# Fitting a minibinder to the protease Prp

This site on Prp, a ribosomal processing cysteine protease from Eubacteriales, posed a problem of mixed chemistry: a binder had to cover largely nonpolar helices while accommodating the polar groups scattered among them. All structures and binding effects here were computed rather than measured, and may be mistaken.

Target sequence: MTKIRFTLKSGQPVSFLMEGHAGAGLSGNDIVCAALSSAAYMAANTITDVMGVRADAAVSDARFSLSLPDDTPREAIQVMEGLRLHFVQLEDQYPASIQLENTEV

Starting binder: SKMKEKLVKLLKKNLSELVKVAEESGDPKAPKVVKLHAELIFVILLILGFTAKEHEKFNPIVKEIMKDLSEEAFNEVKEFKKRLIAANS

Predicted structure:
């Protein structure tokens, strides 16, 4: 089971926290973990490395989080929303393996 | 253009790695997982302005990033592009 929590501000995703096997870079035989971690790292690296946004990224055992600063460009927020919708679709495919939550602050 | 080159390199490597895991998994849903991932890549390219919203013609950047997809998988990305364009028209 992988739990994913997006924090929304005015309906826009400003952070996520991924917990469970997907965040730890686990088994190469687990397609669900690979799908989740691949998408999360792709979005995070696009935002940080490609777009130059100084986001707060943290990786530890079975946890991966990304938090966007208040002055984040609109395009980076849109990449986060793209990721969130992608996780909705993956949850539809793997409802027993993925739990997605959204919290407005 | 440095931003473009960084993005192409990132997306291409990321997709290639997932395709390898998917091929090795034996999971019957793996083709759908790869399709969804390629669709997210296309969304990212669209957000950053590196692909045309118009018609059937493939932007060379998309073709380069997705070159490891099978012809069938690449055709599914074409169908996604059509739906995305229709939804934003």
């Amino acid at each position: 089971m992988t739990k994913i929590r997006f924090t929304l501000k005015s309906g826009q995703p400003v952070s996520f926290l991924m917990e469970g096997h997907a965040g730890a870079g686990l088994s190469g035989n687990d397609i669900v973990c690979a799908a989740l971690s691949s998408a999360a790292y792709m979005a995070a690296n696009t935002i940080t490395d490609v777009m130059g946004v100084r986001a707060d990224a943290a990786v530890s055992d079975a946890r991966f989080s990304l938090s966007l600063p208040d002055d984040t460009p609109r395009e980076a927020i849109q990449v986060m929303e793209g990721l969130r919708l992608h996780f909705v679709q993956l949850e539809d495919q793997y409802p027993a393996s993925i739990q997605l939550e959204n919290t407005e602050v | 253009s440095k931003m473009k080159e960084k993005l192409v390199k990132l997306l291409k490597k990321n997709l290639s790695e997932l395709v390898k895991v998917a091929e090795e998994s034996g999971d019957p849903k793996a083709p759908k997982v790869v399709k969804l991932h390629a669709e997210l890549i296309f969304v990212i390219l669209l957000i950053l302005g590196f692909t045309a919203k118009e018609h059937e013609k493939f932007n060379p950047i998309v073709k380069e990033i997705m070159k490891d997809l099978s012809e069938e998988a690449f055709n599914e990305v074409k169908e996604f592009k059509k739906r995305l364009i229709a939804a934003n028209s």

The binder met Prp through its first two helices and their connecting loop. Each step mutated the incumbent, the best design so far. Mutated residues below belong to the binder, and their contact partners to Prp.

## Step 1

Helix 2 received lysine 29 to glutamine, lysine 32 to arginine and leucine 36 to lysine. Both original lysines had met Gln93, Lys29 also reached Tyr94, and Leu36 lay against Gln89. Predicted affinity was essentially unchanged, so the starting design stayed. The replacements kept the same partners, suggesting that this edge tolerated long polar side chains.

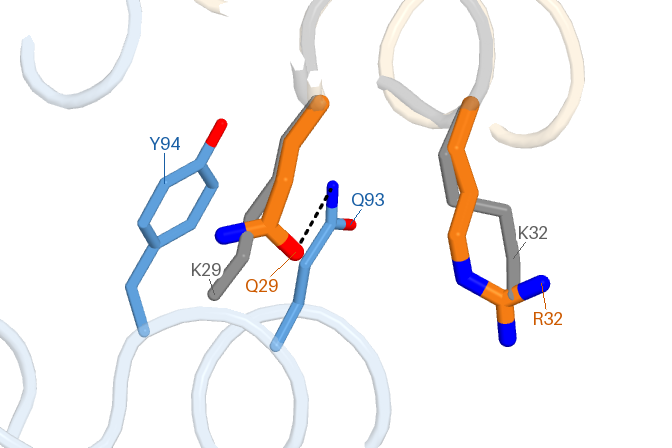
Lysine 29 to glutamine and lysine 32 to arginine near Gln93 and Tyr94, with old side chains gray, new ones orange and target residues blue. These views use one predicted model apiece and draw its polar contacts as dashes; a bond that most other predictions lack is treated as absent in the text.

## Step 2

Lysine 32 to glutamate and valine 33 to glutamine, in helix 2, accompanied arginine 83 to lysine, off the interface in helix 4. Lys32 had touched Gln93, and Val33 had touched Ile31 and Tyr94. The calculation favored this variant, which became the incumbent. Glu32 and Gln33 both hydrogen-bonded to Gln93, a plausible source of the gain, though no mutation was isolated.

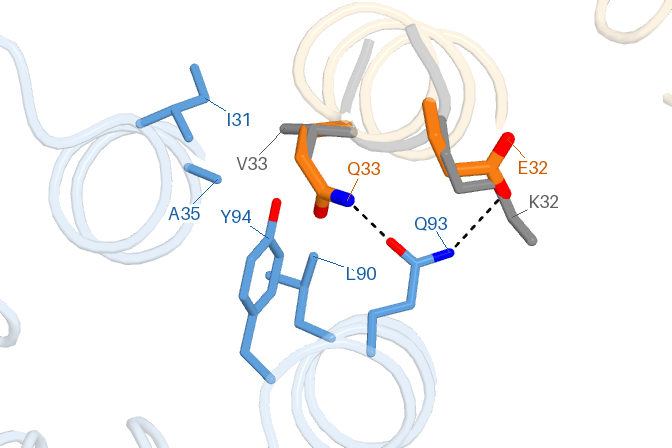
Valine 33 to glutamine and lysine 32 to glutamate near Prp's Ile31, Gln93 and Tyr94.

## Step 3

Asparagine 14 to aspartate, in helix 1, came with glutamine 33 to valine. Asn14 had hydrogen-bonded to the side chain and backbone of Ser38, and Gln33 to Gln93. The calculation showed no clear preference, leaving the incumbent in place. Asp14 kept only the side-chain bond, while Val33 traded its bond for contact with Ala35, perhaps offsetting the losses.

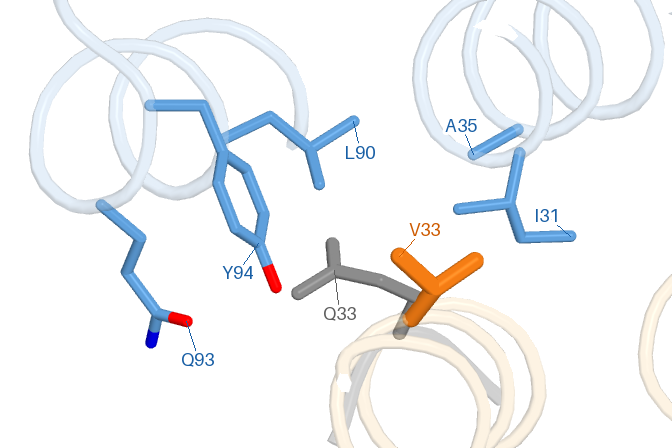
Glutamine 33 to valine near Prp's Ile31, Ala35 and Gln93.

## Step 4

Helix 2 took glutamate 32 to proline and isoleucine 44 to lysine, at positions that had contacted Gln93 and Met42 respectively. Predicted affinity was far lower. The binder could not be placed reliably on Prp. Proline may have disrupted the helix, and lysine may have brought charge into a nonpolar patch.

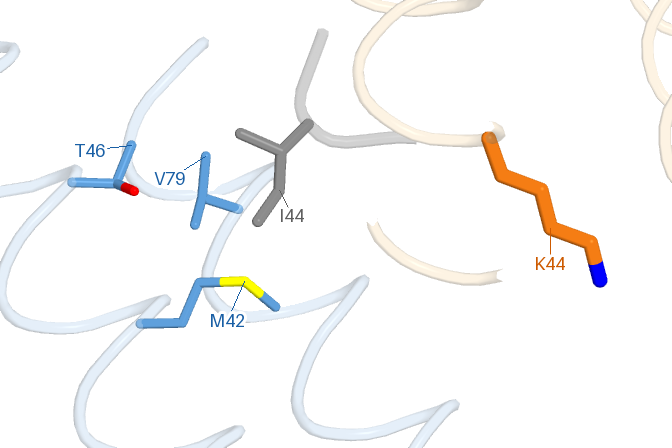
Isoleucine 44 to lysine, overlaid on the incumbent's pose, near Prp's Met42, Thr46 and Val79.

## Step 5

Glutamate 24 to lysine changed a helix 1 position without a steady partner. Histidine 37 to glutamine replaced a helix 2 ring that bonded to Ser38 and rested against Ala39 and Met42. The variant was a poorer predicted binder. Gln37 preserved the hydrogen bond but lost Met42, suggesting that the ring's packing mattered too.

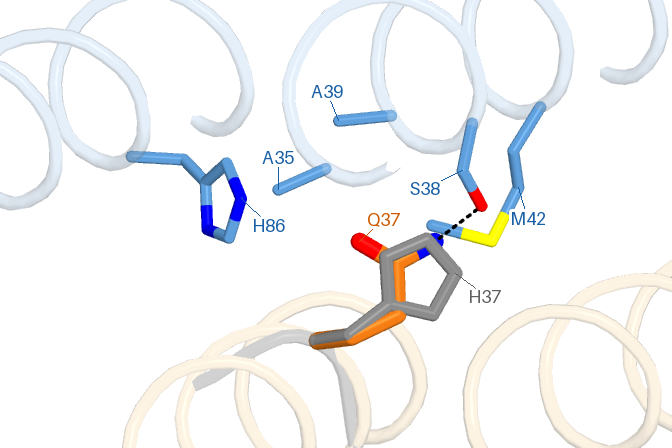
Histidine 37 to glutamine near Prp's Ser38, Ala39 and Met42.

## Step 6

Methionine 3 to arginine altered helix 1 beside Val50, and leucine 48 to methionine altered helix 2 beside Thr46 and Met51. Predicted affinity held about level, and the incumbent remained. These contacts all persisted, probably because both replacements offered flexible nonpolar stretches.

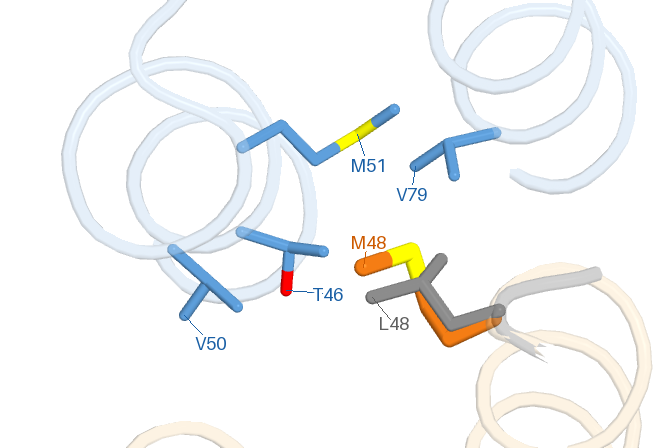
Leucine 48 to methionine near Prp's Thr46 and Met51.

## Step 7

Leucine 7 to tyrosine and valine 21 to proline, in helix 1, joined glutamate 32 to methionine. Leu7 had covered Thr46 and Val50, Val21 met Ala34, and Glu32 bonded to Gln93. The calculation strongly disfavored the set. Tyr7 only grazed its partners, Pro21 had none, and Met32 lost the bond. Poor fit and helix distortion could both have contributed.

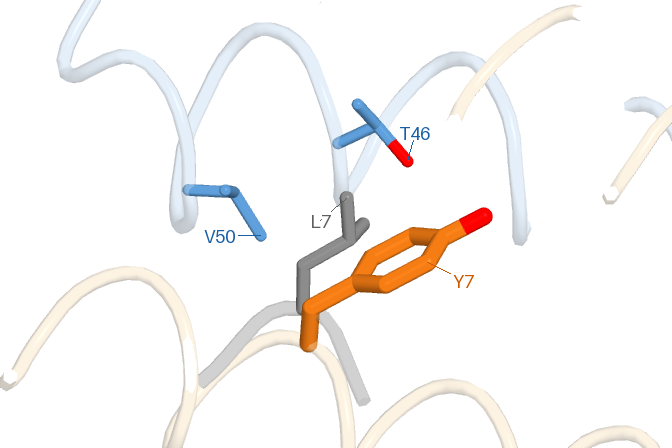
Leucine 7 to tyrosine near Prp's Thr46 and Val50.

## Step 8

Helix 2 received glutamate 32 to glutamine, histidine 37 to phenylalanine and isoleucine 47 to asparagine. Glu32 had bonded to Gln93 and His37 to Ser38, while Ile47 spanned Glu75, Gln78 and Val79. The mutations were expected to reduce affinity. Phe37 retained the packing, but Ser38 lost its bonds to both binder positions 37 and 14, possibly stranding its hydroxyl. Gln32 scarcely reached Gln93, and Asn47 kept only Gln78.

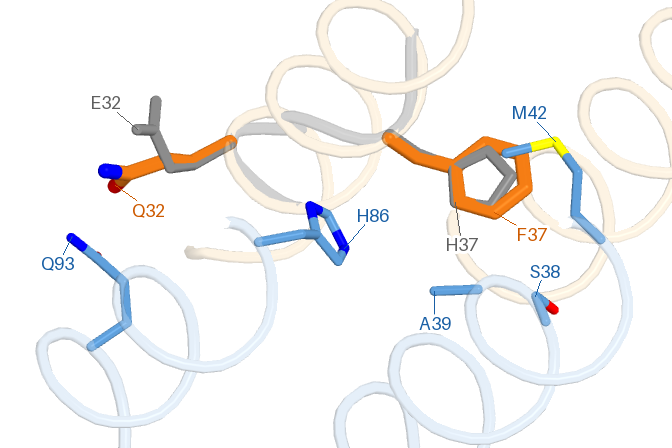
Histidine 37 to phenylalanine and glutamate 32 to glutamine near Prp's Ser38, Met42 and Gln93.

## Step 9

The mutations were asparagine 14 to leucine, alanine 22 to valine and isoleucine 44 to valine. Asn14 had bonded to Ser38, Ala22 in helix 1 brushed Ile31, and Ile44 met Met42. This was a much poorer predicted binder. Leu14 lay against Tyr41 and Met42 without bonding to Ser38, and the shorter Val44 lost Met42. Those losses apparently outweighed Val22's firmer contact with Ile31.

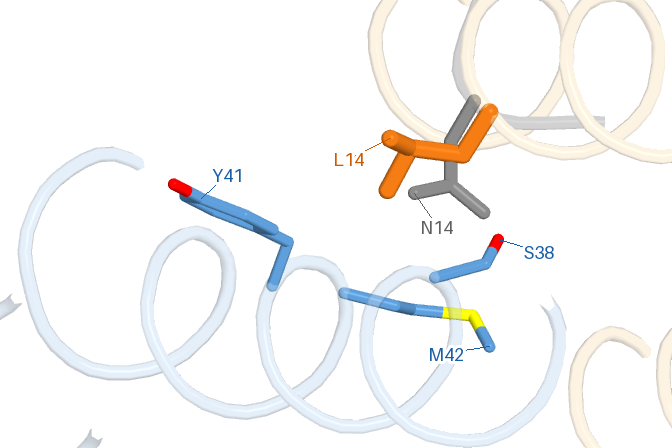
Asparagine 14 to leucine near Prp's Ser38, Tyr41 and Met42.

## Step 10

Glutamate 32 to lysine and glutamine 33 to valine changed the pair bonded to Gln93, alongside lysine 82 to arginine, off the interface in helix 4. Predicted affinity was lower. Lys32 still touched Gln93 and Val33 kept Ile31 and Tyr94, but both side-chain bonds vanished, consistent with the reading of step 2.

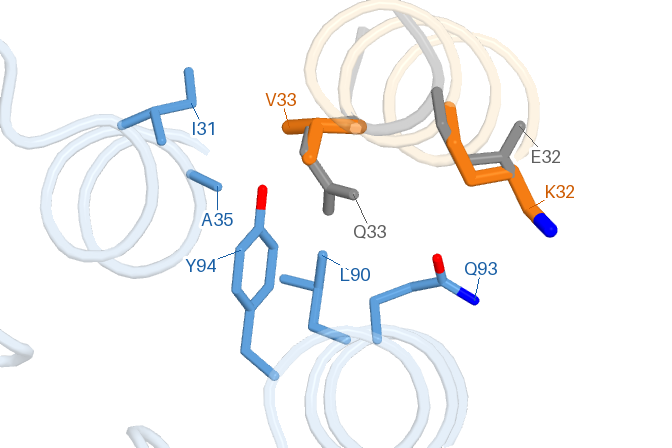
Glutamine 33 to valine and glutamate 32 to lysine near Prp's Ile31, Gln93 and Tyr94.

## Step 11

Serine 25 to threonine and alanine 30 to leucine flanked the binder's loop, where both old residues had reached Ile31, Ser25 only faintly. Leucine 48 to phenylalanine changed a partner of Thr46 and Met51. The calculation disfavored the combination. Leu30 kept Ile31 and Phe48 added Val79, while the binder's Val21 lost Ala34. The contacts offered no clear explanation.

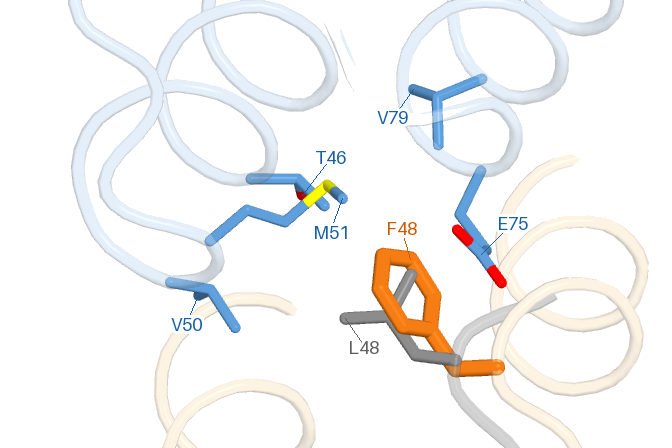
Leucine 48 to phenylalanine near Prp's Thr46, Met51 and Val79.

## Step 12

This step combined leucine 7 to asparagine, alanine 30 to phenylalanine and isoleucine 47 to valine. Leu7 had touched Thr46 and Val50, Ala30 met Ile31, and Ile47 spanned Glu75, Gln78 and Val79. Predicted affinity fell sharply. Val47 kept its partners, but Asn7 lost Thr46 and Phe30 left Ile31, making these last two the likelier causes.

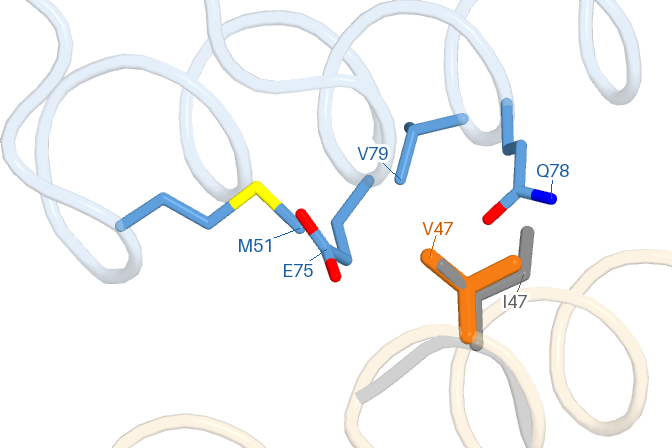
Isoleucine 47 to valine near Prp's Glu75, Gln78 and Val79.

## Step 13

Glutamine 33 to valine was paired with lysine 82 to glutamate. Gln33 had contacted Ile31, Gln93 and Tyr94, whereas Lys82 had no steady partner. The pair was expected to enhance affinity, and the variant became the incumbent. Val33 gave up the Gln93 bond but nestled among Ile31, Ala35 and Tyr94, and the binder's Leu18 also gained Ala35. Since variants with this valine had not improved in steps 3 and 10, context probably mattered. Glu82 made no steady contact, though its charge may have contributed.

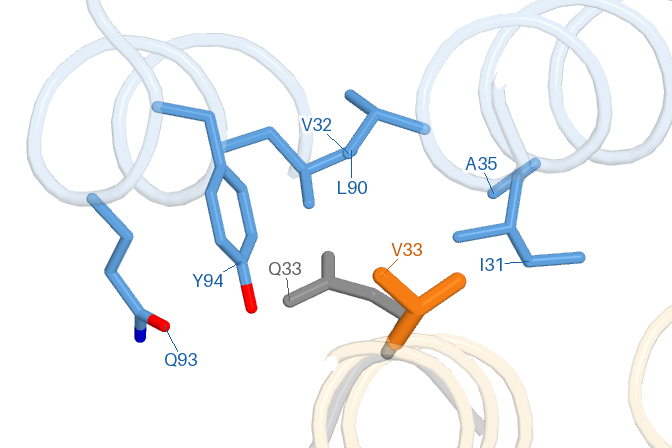
Glutamine 33 to valine near Prp's Ile31, Ala35 and Tyr94.

## Step 14

Helix 1 took lysine 6 to glutamate and leucine 18 to glutamine. Lys6 had bonded to the Asp49 backbone and touched Val50, while Leu18 covered Ala34 and Ala35. A poorer predicted binder resulted. Glu6 disengaged, perhaps repelled by Asp49, and polar Gln18 kept only Ala35.

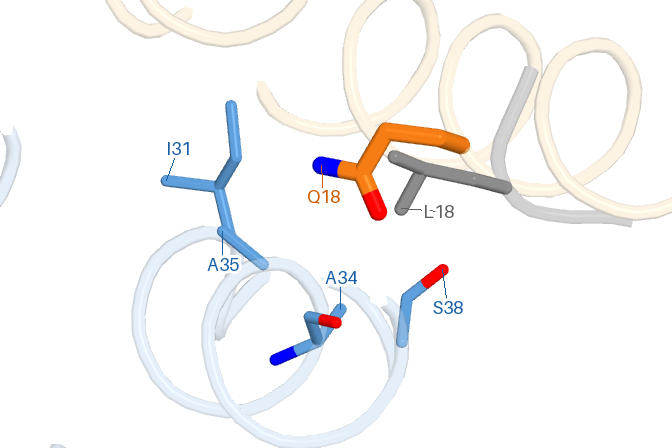
Leucine 18 to glutamine near Prp's Ala34 and Ala35.

## Step 15

Leucine 18 to tyrosine, over Ala34 and Ala35, came with aspartate 27 to lysine, in the loop against Ile31. The calculation heavily disfavored them. Tyr18 added Ile31 and Ser38, but Lys27 merely brushed Asn29, and the binder's Lys29 lost Ile31 and Val32. The larger ring or the reversed charge may have unsettled the loop region.

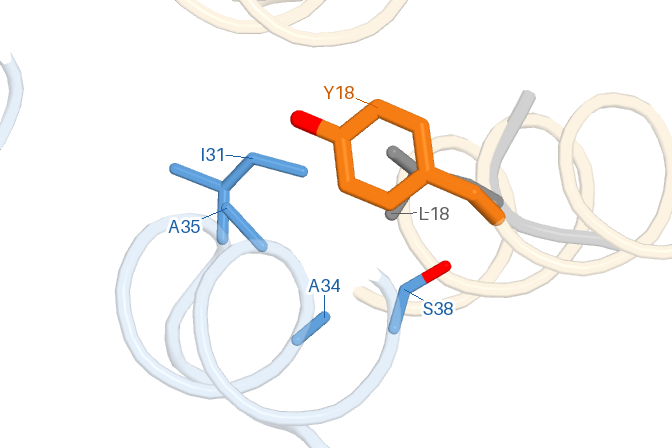
Leucine 18 to tyrosine near Prp's Ile31, Ala34, Ala35 and Ser38.

## Step 16

Asparagine 14 to leucine joined leucine 40 to isoleucine and leucine 48 to isoleucine. Asn14 had bonded to Ser38; in helix 2, Leu40 touched Met42, Gly82 and His86, and Leu48 touched Met51. Predicted affinity dropped. Leu14 forfeited the bonds, Ile40 lost Met42 and Ile48 made only glancing contacts, so branching near the backbone may have compounded the polar loss.

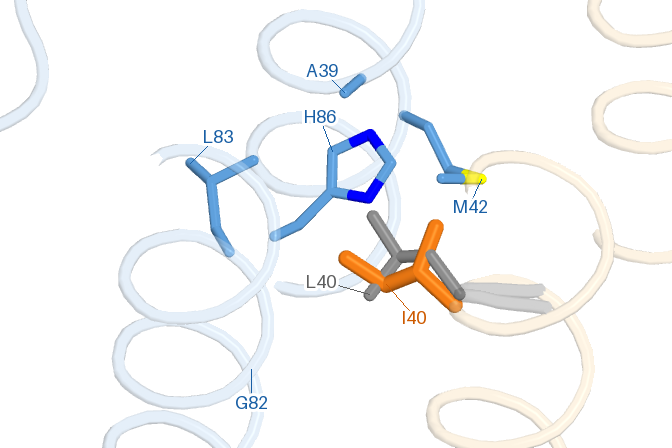
Leucine 40 to isoleucine near Prp's Met42, Gly82 and His86.

## Step 17

Lysine 6 to aspartate and asparagine 14 to isoleucine replaced the hydrogen-bond partners of Asp49 and Ser38. Isoleucine 47 to leucine changed the residue spanning Glu75, Gln78 and Val79. Together they were expected to reduce affinity greatly. Asp6 disengaged, Ile14 met Tyr41 and Met42 without bonding to Ser38, and Leu47 lost Glu75. The missing hydrogen bonds were a likely cause.

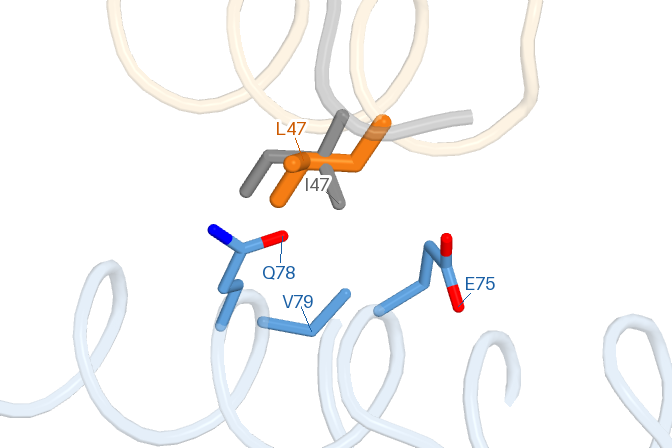
Isoleucine 47 to leucine near Prp's Glu75, Gln78 and Val79.

## Step 18

Glutamate 32 to lysine and leucine 36 to arginine changed the helix 2 partners of Gln93 and Gln89. The calculation disfavored this variant. Arg36 gained a hydrogen bond to Gln89, but Lys32 made none to Gln93. As in step 10, losing that bond or adding positive charge may have been costly.

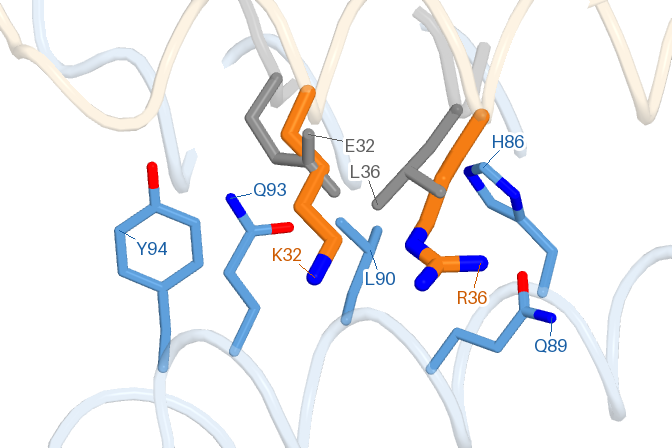
Leucine 36 to arginine and glutamate 32 to lysine near Prp's Gln89 and Gln93.

## What the predictions favored

The best design came from step 13: SKMKEKLVKLLKKNLSELVKVAEESGDPKAPEVVKLHAELIFVILLILGFTAKEHEKFNPIVKEIMKDLSEEAFNEVKEFKEKLIAANS

It was a far better predicted binder than the start, with a confidently modelled interface. It carried lysine 32 to glutamate, lysine 82 to glutamate and arginine 83 to lysine, with position 33 back at valine.

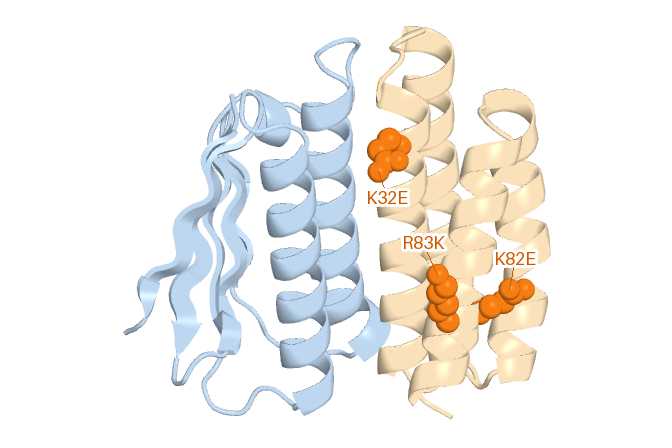
The final complex, with Prp pale blue, the binder pale orange and side chains that differ from the start as orange spheres.

Because mutations always came in groups, preferences at single positions remained inferences. The predictions favored aliphatic binder side chains over Prp's nonpolar surface: Leu7 at Val50, Leu18 and Val33 around Ala35, Leu40 and Ile44 at Met42, Ile47 at Val79, and leucine or methionine at 48 against Met51. Among these, they favored hydrogen bonds from the binder's Asn14 and His37 to Ser38, Glu32 to Gln93, and Lys6 to the Asp49 backbone.

The calculation disfavored variants with prolines in the contact helices, nonpolar residues at binder position 14, acids at 6, lysine at 44 or back at 32, replacements for His37, or aromatic rings at 7, 18, 30 or 48. Overall, it preferred moderately sized nonpolar side chains that left Prp's polar groups with partners.